# Mutations at the interface between a nanobody and PqqD

The target is coenzyme PQQ synthesis protein D (PqqD) from Desulfitobacteriaceae, or possibly one domain of it: MSSKSERIGLDSCVGRPKELPTAEVGGEVVMMSLDKGKYFALDSVGSRIWELMEKPQTVKEIIQCLLEEYEVDEQTCRNNVLEFLNKLDEEGLMELIEDR

The starting binder is a 125-residue nanobody: QVQLQESGGGLVQAGGSLRLSCAASGHTVILNAVGWFRQAPGKEREFVGAIKLLFGTASYADSVKDRFTISRDNAKNTVYLEMNNLKPEDTAVYYCAALAGPSYPYGEPEVYDYWGQGTQVTVSS

Predicted starting complex, target first:
């Protein structure tokens, strides 16, 4: 299955991978990719996105929630959330949920 | 590993402006923030400002707050420090640093995982 950025759009439904080791440090998420032997830390906004992904969510729903919680314009939020999710996808740190 | 390279330093007269760049390469890790620090001869390394990368939110030391601006260009994987109304006391080596770890006080150099080599800024009166 392709991990290219074009497969993630506003209507894509995203969720957490199963069996991903995580921890919280000061309310922020740290994840470990056992396959790659790497650590990935999220800041407060990234951790909030991770929190929203506890249940499957569309990217649009995530963006709408963030726009209500943060002082950020819609274009910046949309572009940067998509960029962030593409980075998570490239590292196997999210799942694209194709059918519900 | 991430490598950081500063550029744009130089000599400028008081009241002038200068823009520094911090380019990141070798980037296979999620970076959470970029900070700018400076060190004048005989002084400790001093926090200048930082930008959280996900939403572009910047914070600044009080001494530079109304004169300096930090921004990013996602397409170039580059963070900028725009310095206006420069004063001789701004003379220092300027360093960019990147944080891949959890959020800590961004003003603490010890929390940053990657550092550039520094670029000299000299402000003459």

The site combines a helical surface with neighbouring strands and loops. In CDR2 of the nanobody, Leu54 and Phe55 rest on a largely hydrophobic patch around the target's Val45. In CDR1, Ile30 lies against the target's Phe40, and Asn32 hydrogen-bonds to the backbone of its Ala41. CDR3 reaches the target's Glu28 through Ser103, while framework residues Arg72 and Asn74 form a salt bridge to the target's Glu83 and a hydrogen bond to its Asn80, respectively.

All structures and changes in binding described here come from computation, not experiment. Residues are numbered sequentially along each chain, without an antibody numbering scheme. Every mutation is in the nanobody, and each mutant is built from and compared with the template, meaning the best design up to that point.

## V29G/P102G

The V29G/P102G mutant is predicted to stabilize binding. Val29 in CDR1 has no lasting contact, whereas its glycine replacement grazes the target's Lys87 and Glu91, and the nearby binder residue His27 gains a hydrogen bond to Glu91. In CDR3, Pro102 lies against the target's Val25, Val30 and Ala41, while Gly102 only brushes Glu28, Ala41 and Leu42. The glycines may let the loops settle differently, although this mutant cannot separate their contributions. It becomes the template.

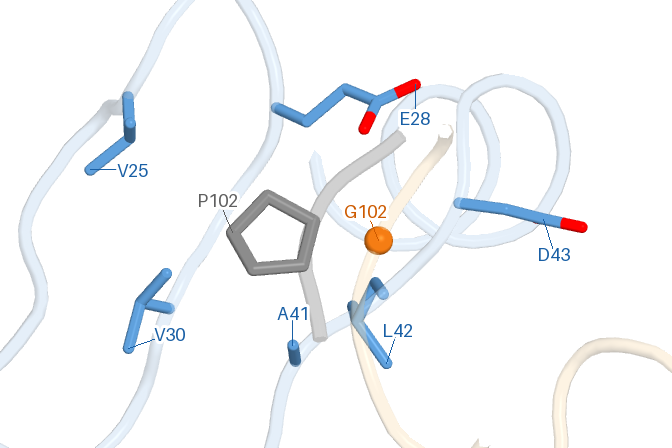
P102G beside the target's Val25, Glu28, Val30 and Ala41, with the old side chain in gray, the new one in orange and target residues in blue. These views use one predicted model apiece and draw its polar contacts as dashes; the text goes by what most predictions agree on, which may be fewer bonds.

## L54F/G101F

As far as predicted binding goes, L54F/G101F is highly detrimental. Leu54 sits against the target's Val45, Asn80 and Phe84, with a backbone hydrogen bond to Asn80, and Gly101 in CDR3 just reaches the target's Ala41. The mutant cannot be placed reliably on the target, so its contacts are unknown. Either aromatic ring could be too bulky for its position.

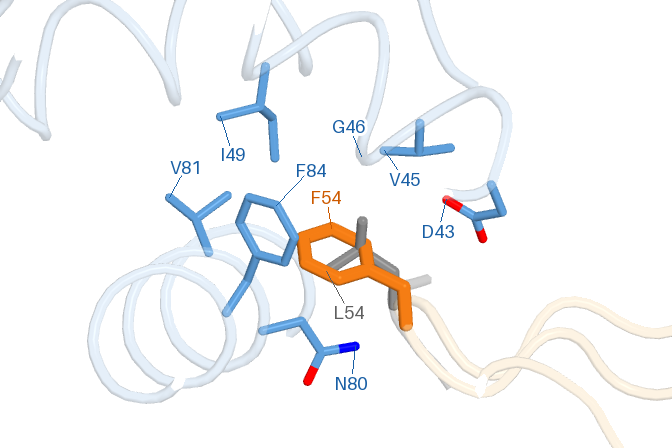
L54F among the target's Val45, Ile49, Asn80 and Phe84.

## L53D/L99N

Carrying L53D/L99N, the nanobody is expected to bind far worse than the template. Leu53 in CDR2 makes a backbone hydrogen bond to the target's Asn80, and Leu99 in CDR3 has no persistent contact. No dependable complex emerges for the mutant. Aspartate retains the backbone group, so the polar replacements may instead disturb the hydrophobic packing that shapes the loops.

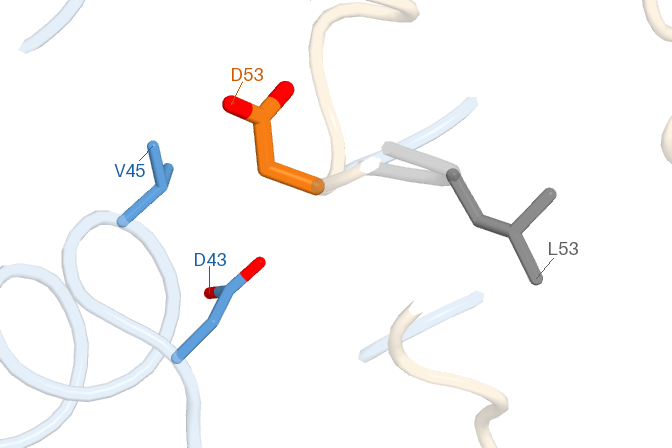
L53D overlaid on the template's pose, near the target's Asp43 and Val45.

## G102A/S103K

The G102A/S103K mutant severely impairs predicted binding and leaves the binding orientation uncertain. In the template, Gly102 skirts the target's Glu28, Ala41 and Leu42, and Ser103 bonds to Glu28 through both backbone and side chain. Lysine could in principle pair with a glutamate, but it may be too long to stand in for serine, or the alanine may restrict the loop.

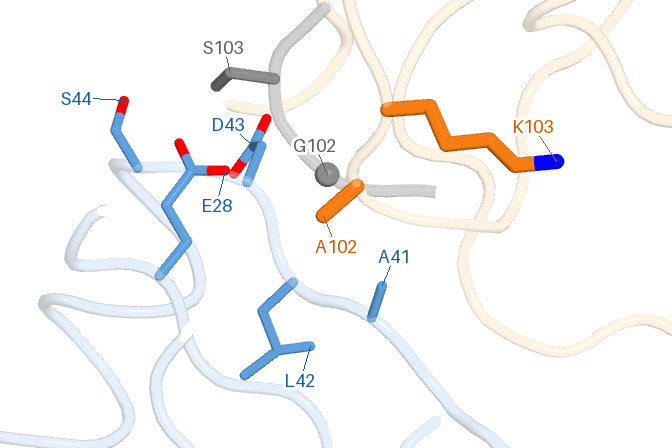
G102A/S103K overlaid on the template's pose, near the target's Glu28, Ala41 and Leu42.

## L31I

With L31I swapped in, the nanobody is predicted to bind much as the template does. Neither leucine nor isoleucine at this CDR1 position keeps a contact with the target, and the two are alike in size and hydrophobicity. The template is retained.

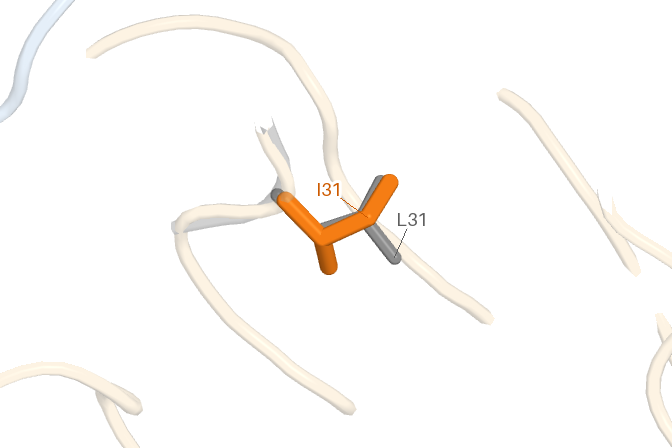
L31I, with no target residue close enough to be drawn.

## G29T

Relative to the template, G29T seems to disfavor complex formation strongly in the model. Gly29 lightly touches the target's Lys87 and Glu91, but with threonine no convincing arrangement is found. A side chain branched at its β-carbon may crowd this approach or forbid a backbone conformation open to glycine.

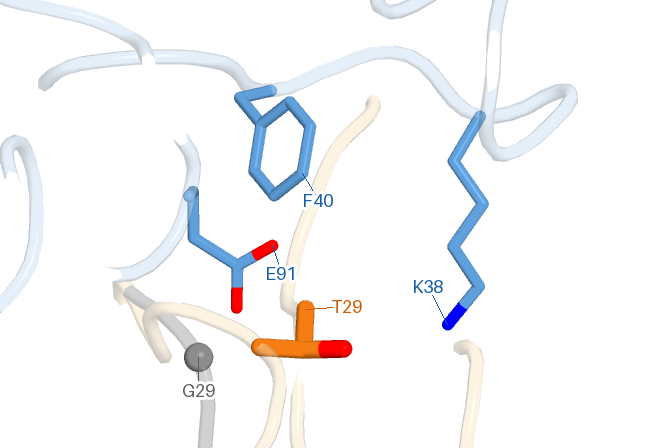
G29T near the target's Lys38, Phe40 and Glu91.

## L54I/G102R

The L54I/G102R mutant is computed to be strongly destabilizing for binding, and its position on the target is unresolved. Isoleucine branches closer to the backbone than Leu54 and might fit less well against the target's Val45 and Phe84. Arginine adds considerable bulk where Gly102 passes the target's Ala41 and Leu42. Either could be responsible.

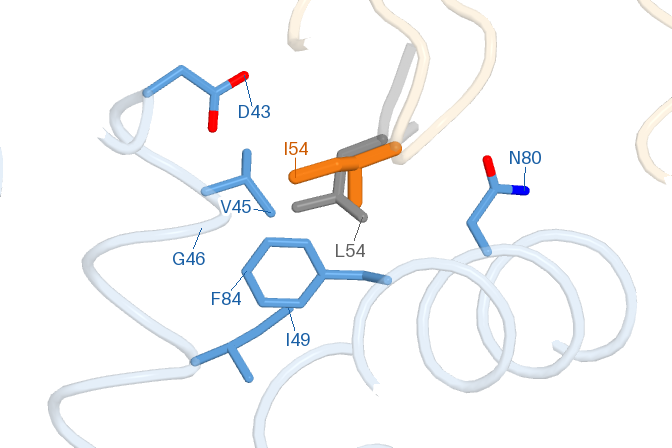
L54I among the target's Val45, Ile49, Asn80 and Phe84.

## L53H/S103G

For modelled binding to the target, L53H/S103G is very harmful. Glycine removes the hydroxyl that Ser103 offers the target's Glu28, and histidine puts a polar ring on the residue whose backbone bonds to the target's Asn80. Without a trustworthy structure of the mutant, neither effect can be confirmed.

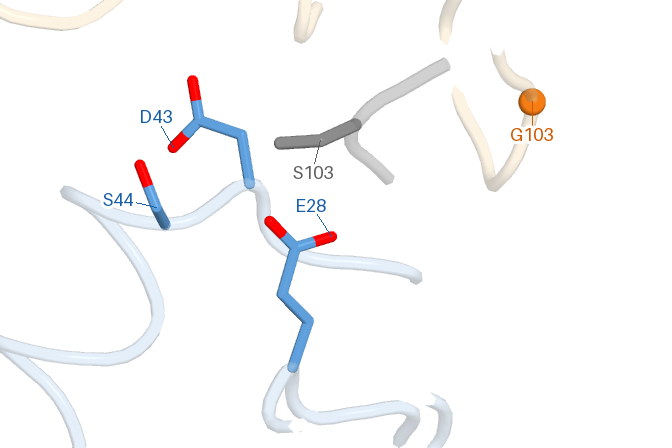
S103G overlaid on the template's pose, near the target's Glu28, Asp43 and Ser44.

## G101D

Carrying G101D, the nanobody is predicted to bind much more weakly and has no well-defined placement. Gly101 makes only a glancing contact with the target's Ala41, yet this single mutation is enough for a large loss. Together with the earlier phenylalanine mutant, it suggests that the loop needs glycine's small size or flexibility here.

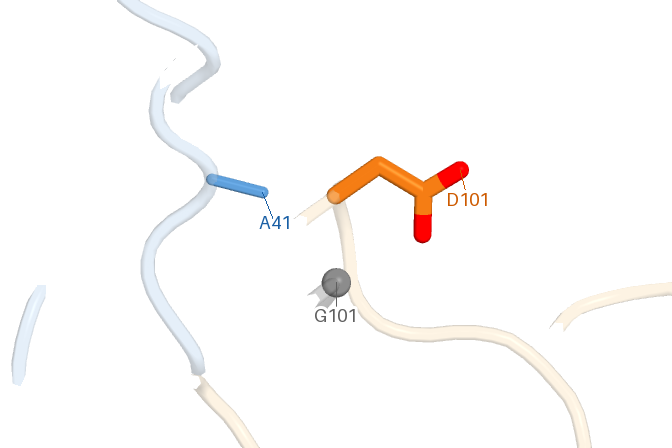
G101D beside the target's Ala41.

## H27N/G102V

The H27N/G102V mutant sharply reduces predicted binding, with no reliable complex to inspect. Asparagine is shorter than His27 and may not preserve its hydrogen bond to the target's Glu91. Valine introduces a branched side chain where Gly102 skims the target's Ala41 and Leu42. The loss cannot be assigned to one of them.

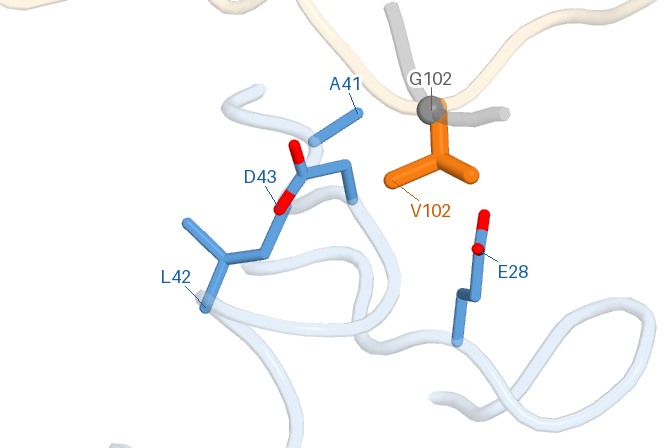
G102V overlaid on the template's pose, near the target's Glu28, Ala41 and Leu42.

## Y104D

Swapping in Y104D leaves expected binding about level with the template. Neither Tyr104 in CDR3 nor the aspartate engages the target consistently, which probably explains why so large a chemical change is tolerated. The mutation is not adopted at this step.

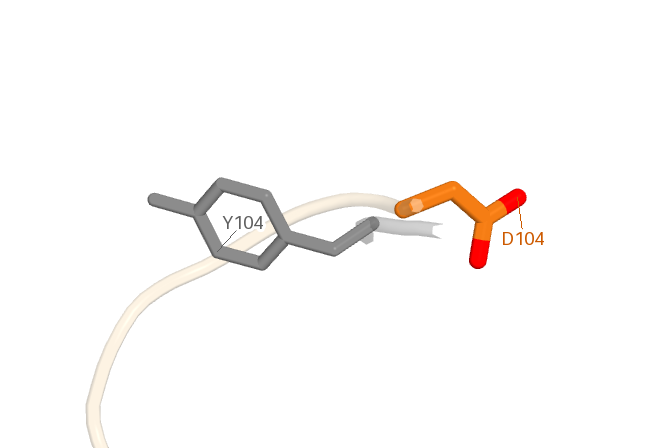
Y104D, with no target residue near enough to appear.

## F55Y

Compared with the template, F55Y appears to weigh heavily against complex formation in the prediction. Phe55 nestles among the target's Val45, Leu66, Tyr70, Val72 and Cys77, whereas the tyrosine mutant finds no credible fit. The only addition is a hydroxyl, which may lack both room and a hydrogen-bonding partner in this mostly nonpolar pocket.

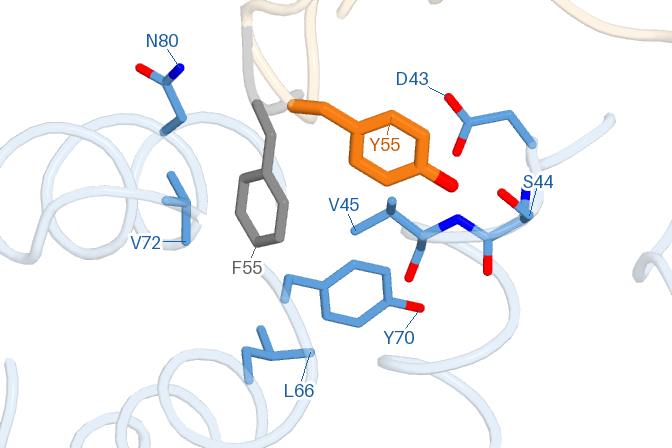
F55Y overlaid on the template's pose, among the target's Val45, Leu66, Tyr70 and Val72.

## L53E/S103N

The L53E/S103N mutant is predicted to destabilize binding greatly, and its contacts cannot be established. Glutamate places a charge on the residue whose backbone meets the target's Asn80. Asparagine can donate hydrogen bonds, but perhaps not with the geometry that Ser103 presents to the target's Glu28. The two effects remain entangled.

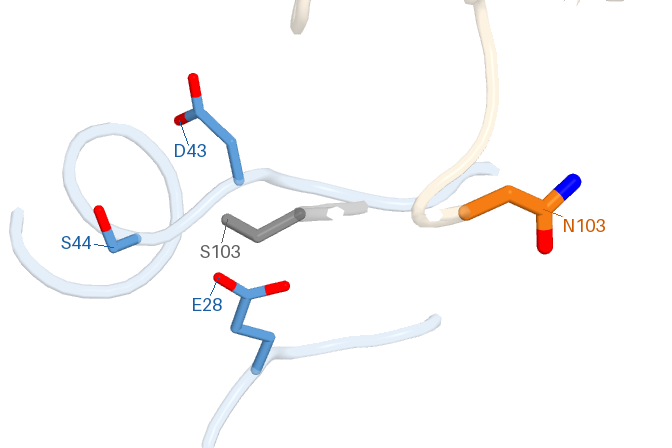
S103N overlaid on the template's pose, near the target's Glu28, Asp43 and Ser44.

## G29V

In terms of computed binding, G29V is highly detrimental. Restoring the original valine gives up the glycine that approaches the target's Lys87 and Glu91, and no secure placement remains. Valine is present in the starting complex alongside Pro102, so the need for Gly29 may depend on the glycine at 102. Evidently, P102G alone does not reproduce the first mutant's gain.

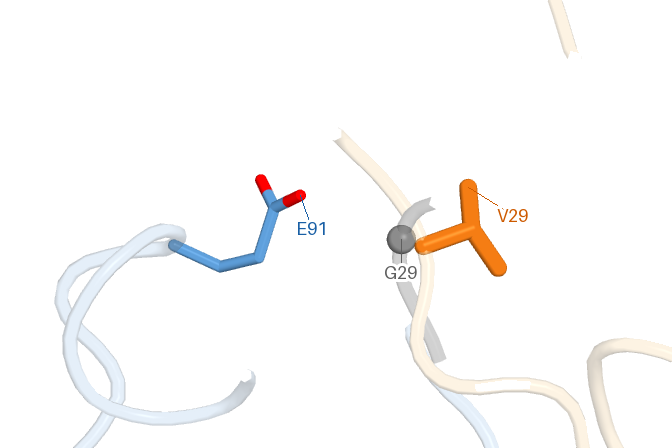
G29V overlaid on the template's pose, near the target's Glu91.

## L54R

Carrying L54R, the nanobody is expected to bind far less well, with no dependable orientation. Leu54 covers the target's Val45 and Phe84, a surface poorly suited to a long, charged side chain. This single mutation suggests that the position needs a hydrophobic residue, and the phenylalanine and isoleucine mutants leave open whether its shape also matters.

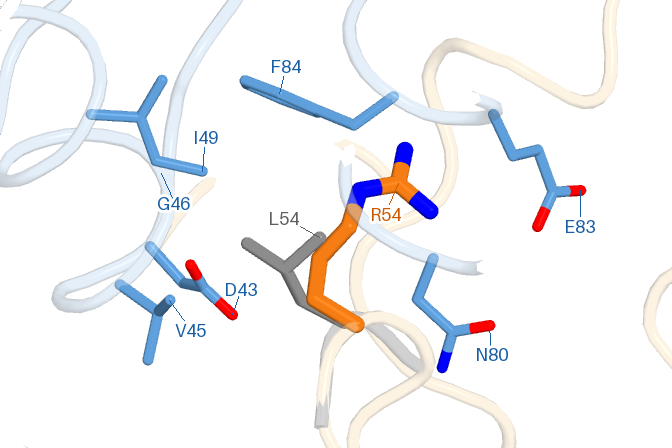
L54R among the target's Val45, Asn80, Glu83 and Phe84.

## L53R/G102L

The L53R/G102L mutant greatly impairs modelled binding and cannot be positioned with confidence. Arginine replaces the leucine whose backbone bonds to the target's Asn80, and leucine adds bulk at Gly102 near the target's Ala41. Acidic and basic residues at 53 have now fared alike, hinting that hydrophobicity matters more than the sign of the charge, but each came with a second mutation.

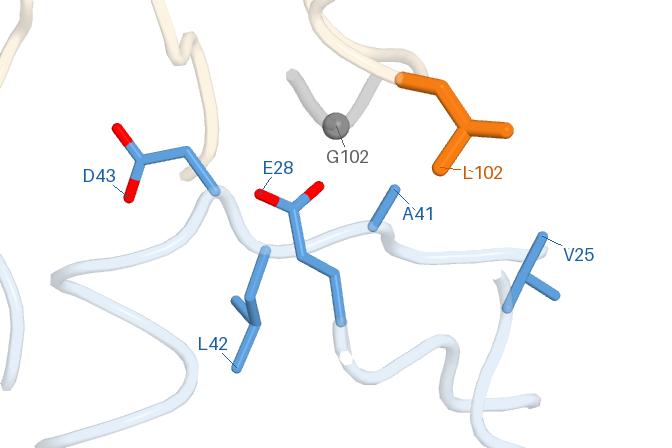
G102L overlaid on the template's pose, near the target's Val25, Glu28, Ala41 and Leu42.

## K52R/Y104D

With K52R/Y104D swapped in, the nanobody is predicted to be a much stronger binder. Lys52 in CDR2 has no stable partner, whereas Arg52 forms a salt bridge with the target's Asp43 and a hydrogen bond to its Ser44. The backbone hydrogen bond to the target's Asn80 shifts from Leu54 to Phe55, which now also rests against that residue.

Position 104 still makes no lasting contact, and Y104D alone was neutral, so the arginine is the likely source of the gain. Its longer reach and broad guanidinium group plausibly suit the carboxylate better than lysine's amine. Both mutations enter the template.

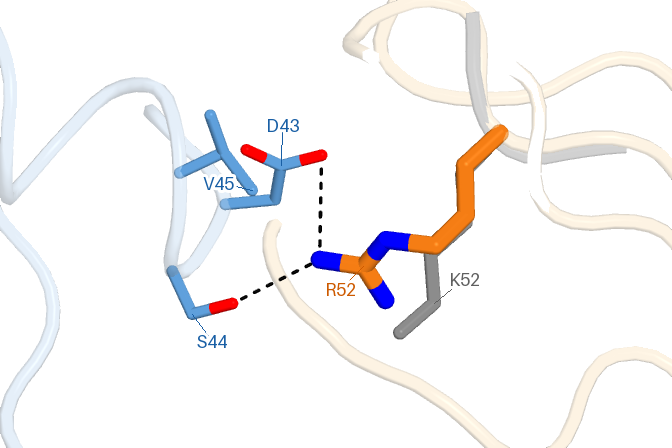
K52R beside the target's Asp43, Ser44 and Val45.

## V111N

Relative to the new template, V111N seems to favor complex formation in the model. Neither valine nor asparagine at this CDR3 position holds a contact with the target. Elsewhere, His27 stops packing against the target's Glu91, though their hydrogen bond persists, and Arg52 loses its bond to the target's Ser44. The contacts do not explain the improvement. The mutation is kept.

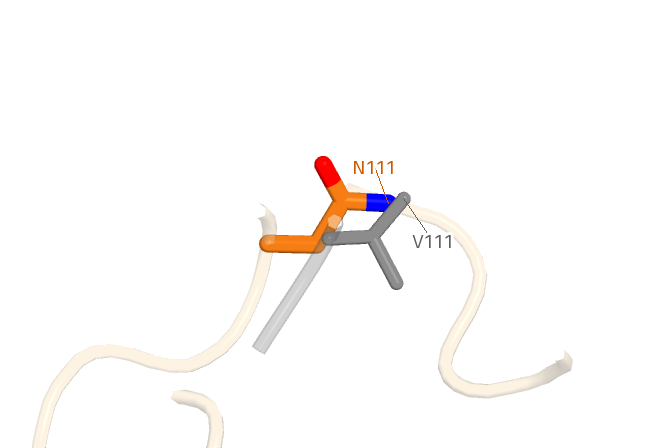
V111N, with no target residue within drawing range.

## The resulting design

The best design overall carries V29G/K52R/P102G/Y104D/V111N: QVQLQESGGGLVQAGGSLRLSCAASGHTGILNAVGWFRQAPGKEREFVGAIRLLFGTASYADSVKDRFTISRDNAKNTVYLEMNNLKPEDTAVYYCAALAGGSDPYGEPENYDYWGQGTQVTVSS

It is predicted to bind far better than the starting nanobody, and its interface is modelled with confidence.

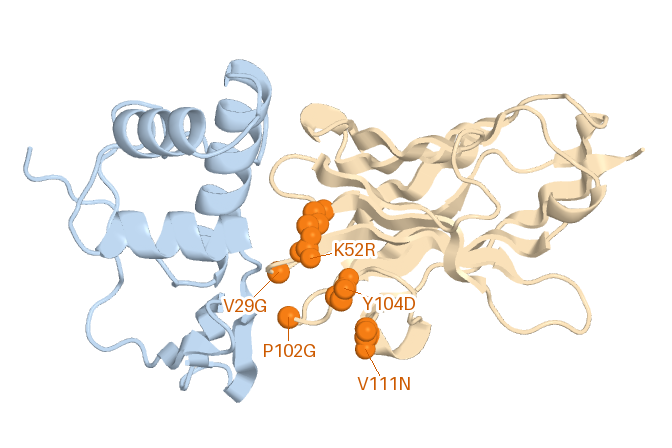
The whole final complex, with the target in pale blue, the binder in pale orange and side chains that differ from the start as orange spheres.

## What PqqD wants from a binder

The predictions favor a hydrophobic anchor in CDR2. The binder's Leu54 meets the target's Val45, Ile49, Asn80 and Phe84, while Phe55 occupies the pocket formed by Val45, Leu66, Tyr70, Val72, Cys77, Asn80 and Val81. Charge at 54 and a ring hydroxyl at 55 are best avoided. In CDR1, Ile30 adds nonpolar contact with the target's Phe40, Lys87, Leu88 and Glu91.

Around this core, the modelled interface uses arginines at binder positions 52 and 72 to pair with the target's Asp43 and Glu83. Hydrogen bonds join the binder's His27 to Glu91, Thr28 to Lys87, and Asn32 to the backbone of Ala41 and Asp43. Among these binder residues, only Arg52 has direct support from a comparison of mutants.

The predictions also favor glycine at binder positions 29 and 101, where even modest side chains are costly despite slight contact with the target. Leu53, Gly102 and Ser103 are prudent to retain, although they were only ever replaced in double mutants. Positions 31 and 104 tolerate the mutations tried, and asparagine is preferred to valine at 111 for reasons the interface does not reveal.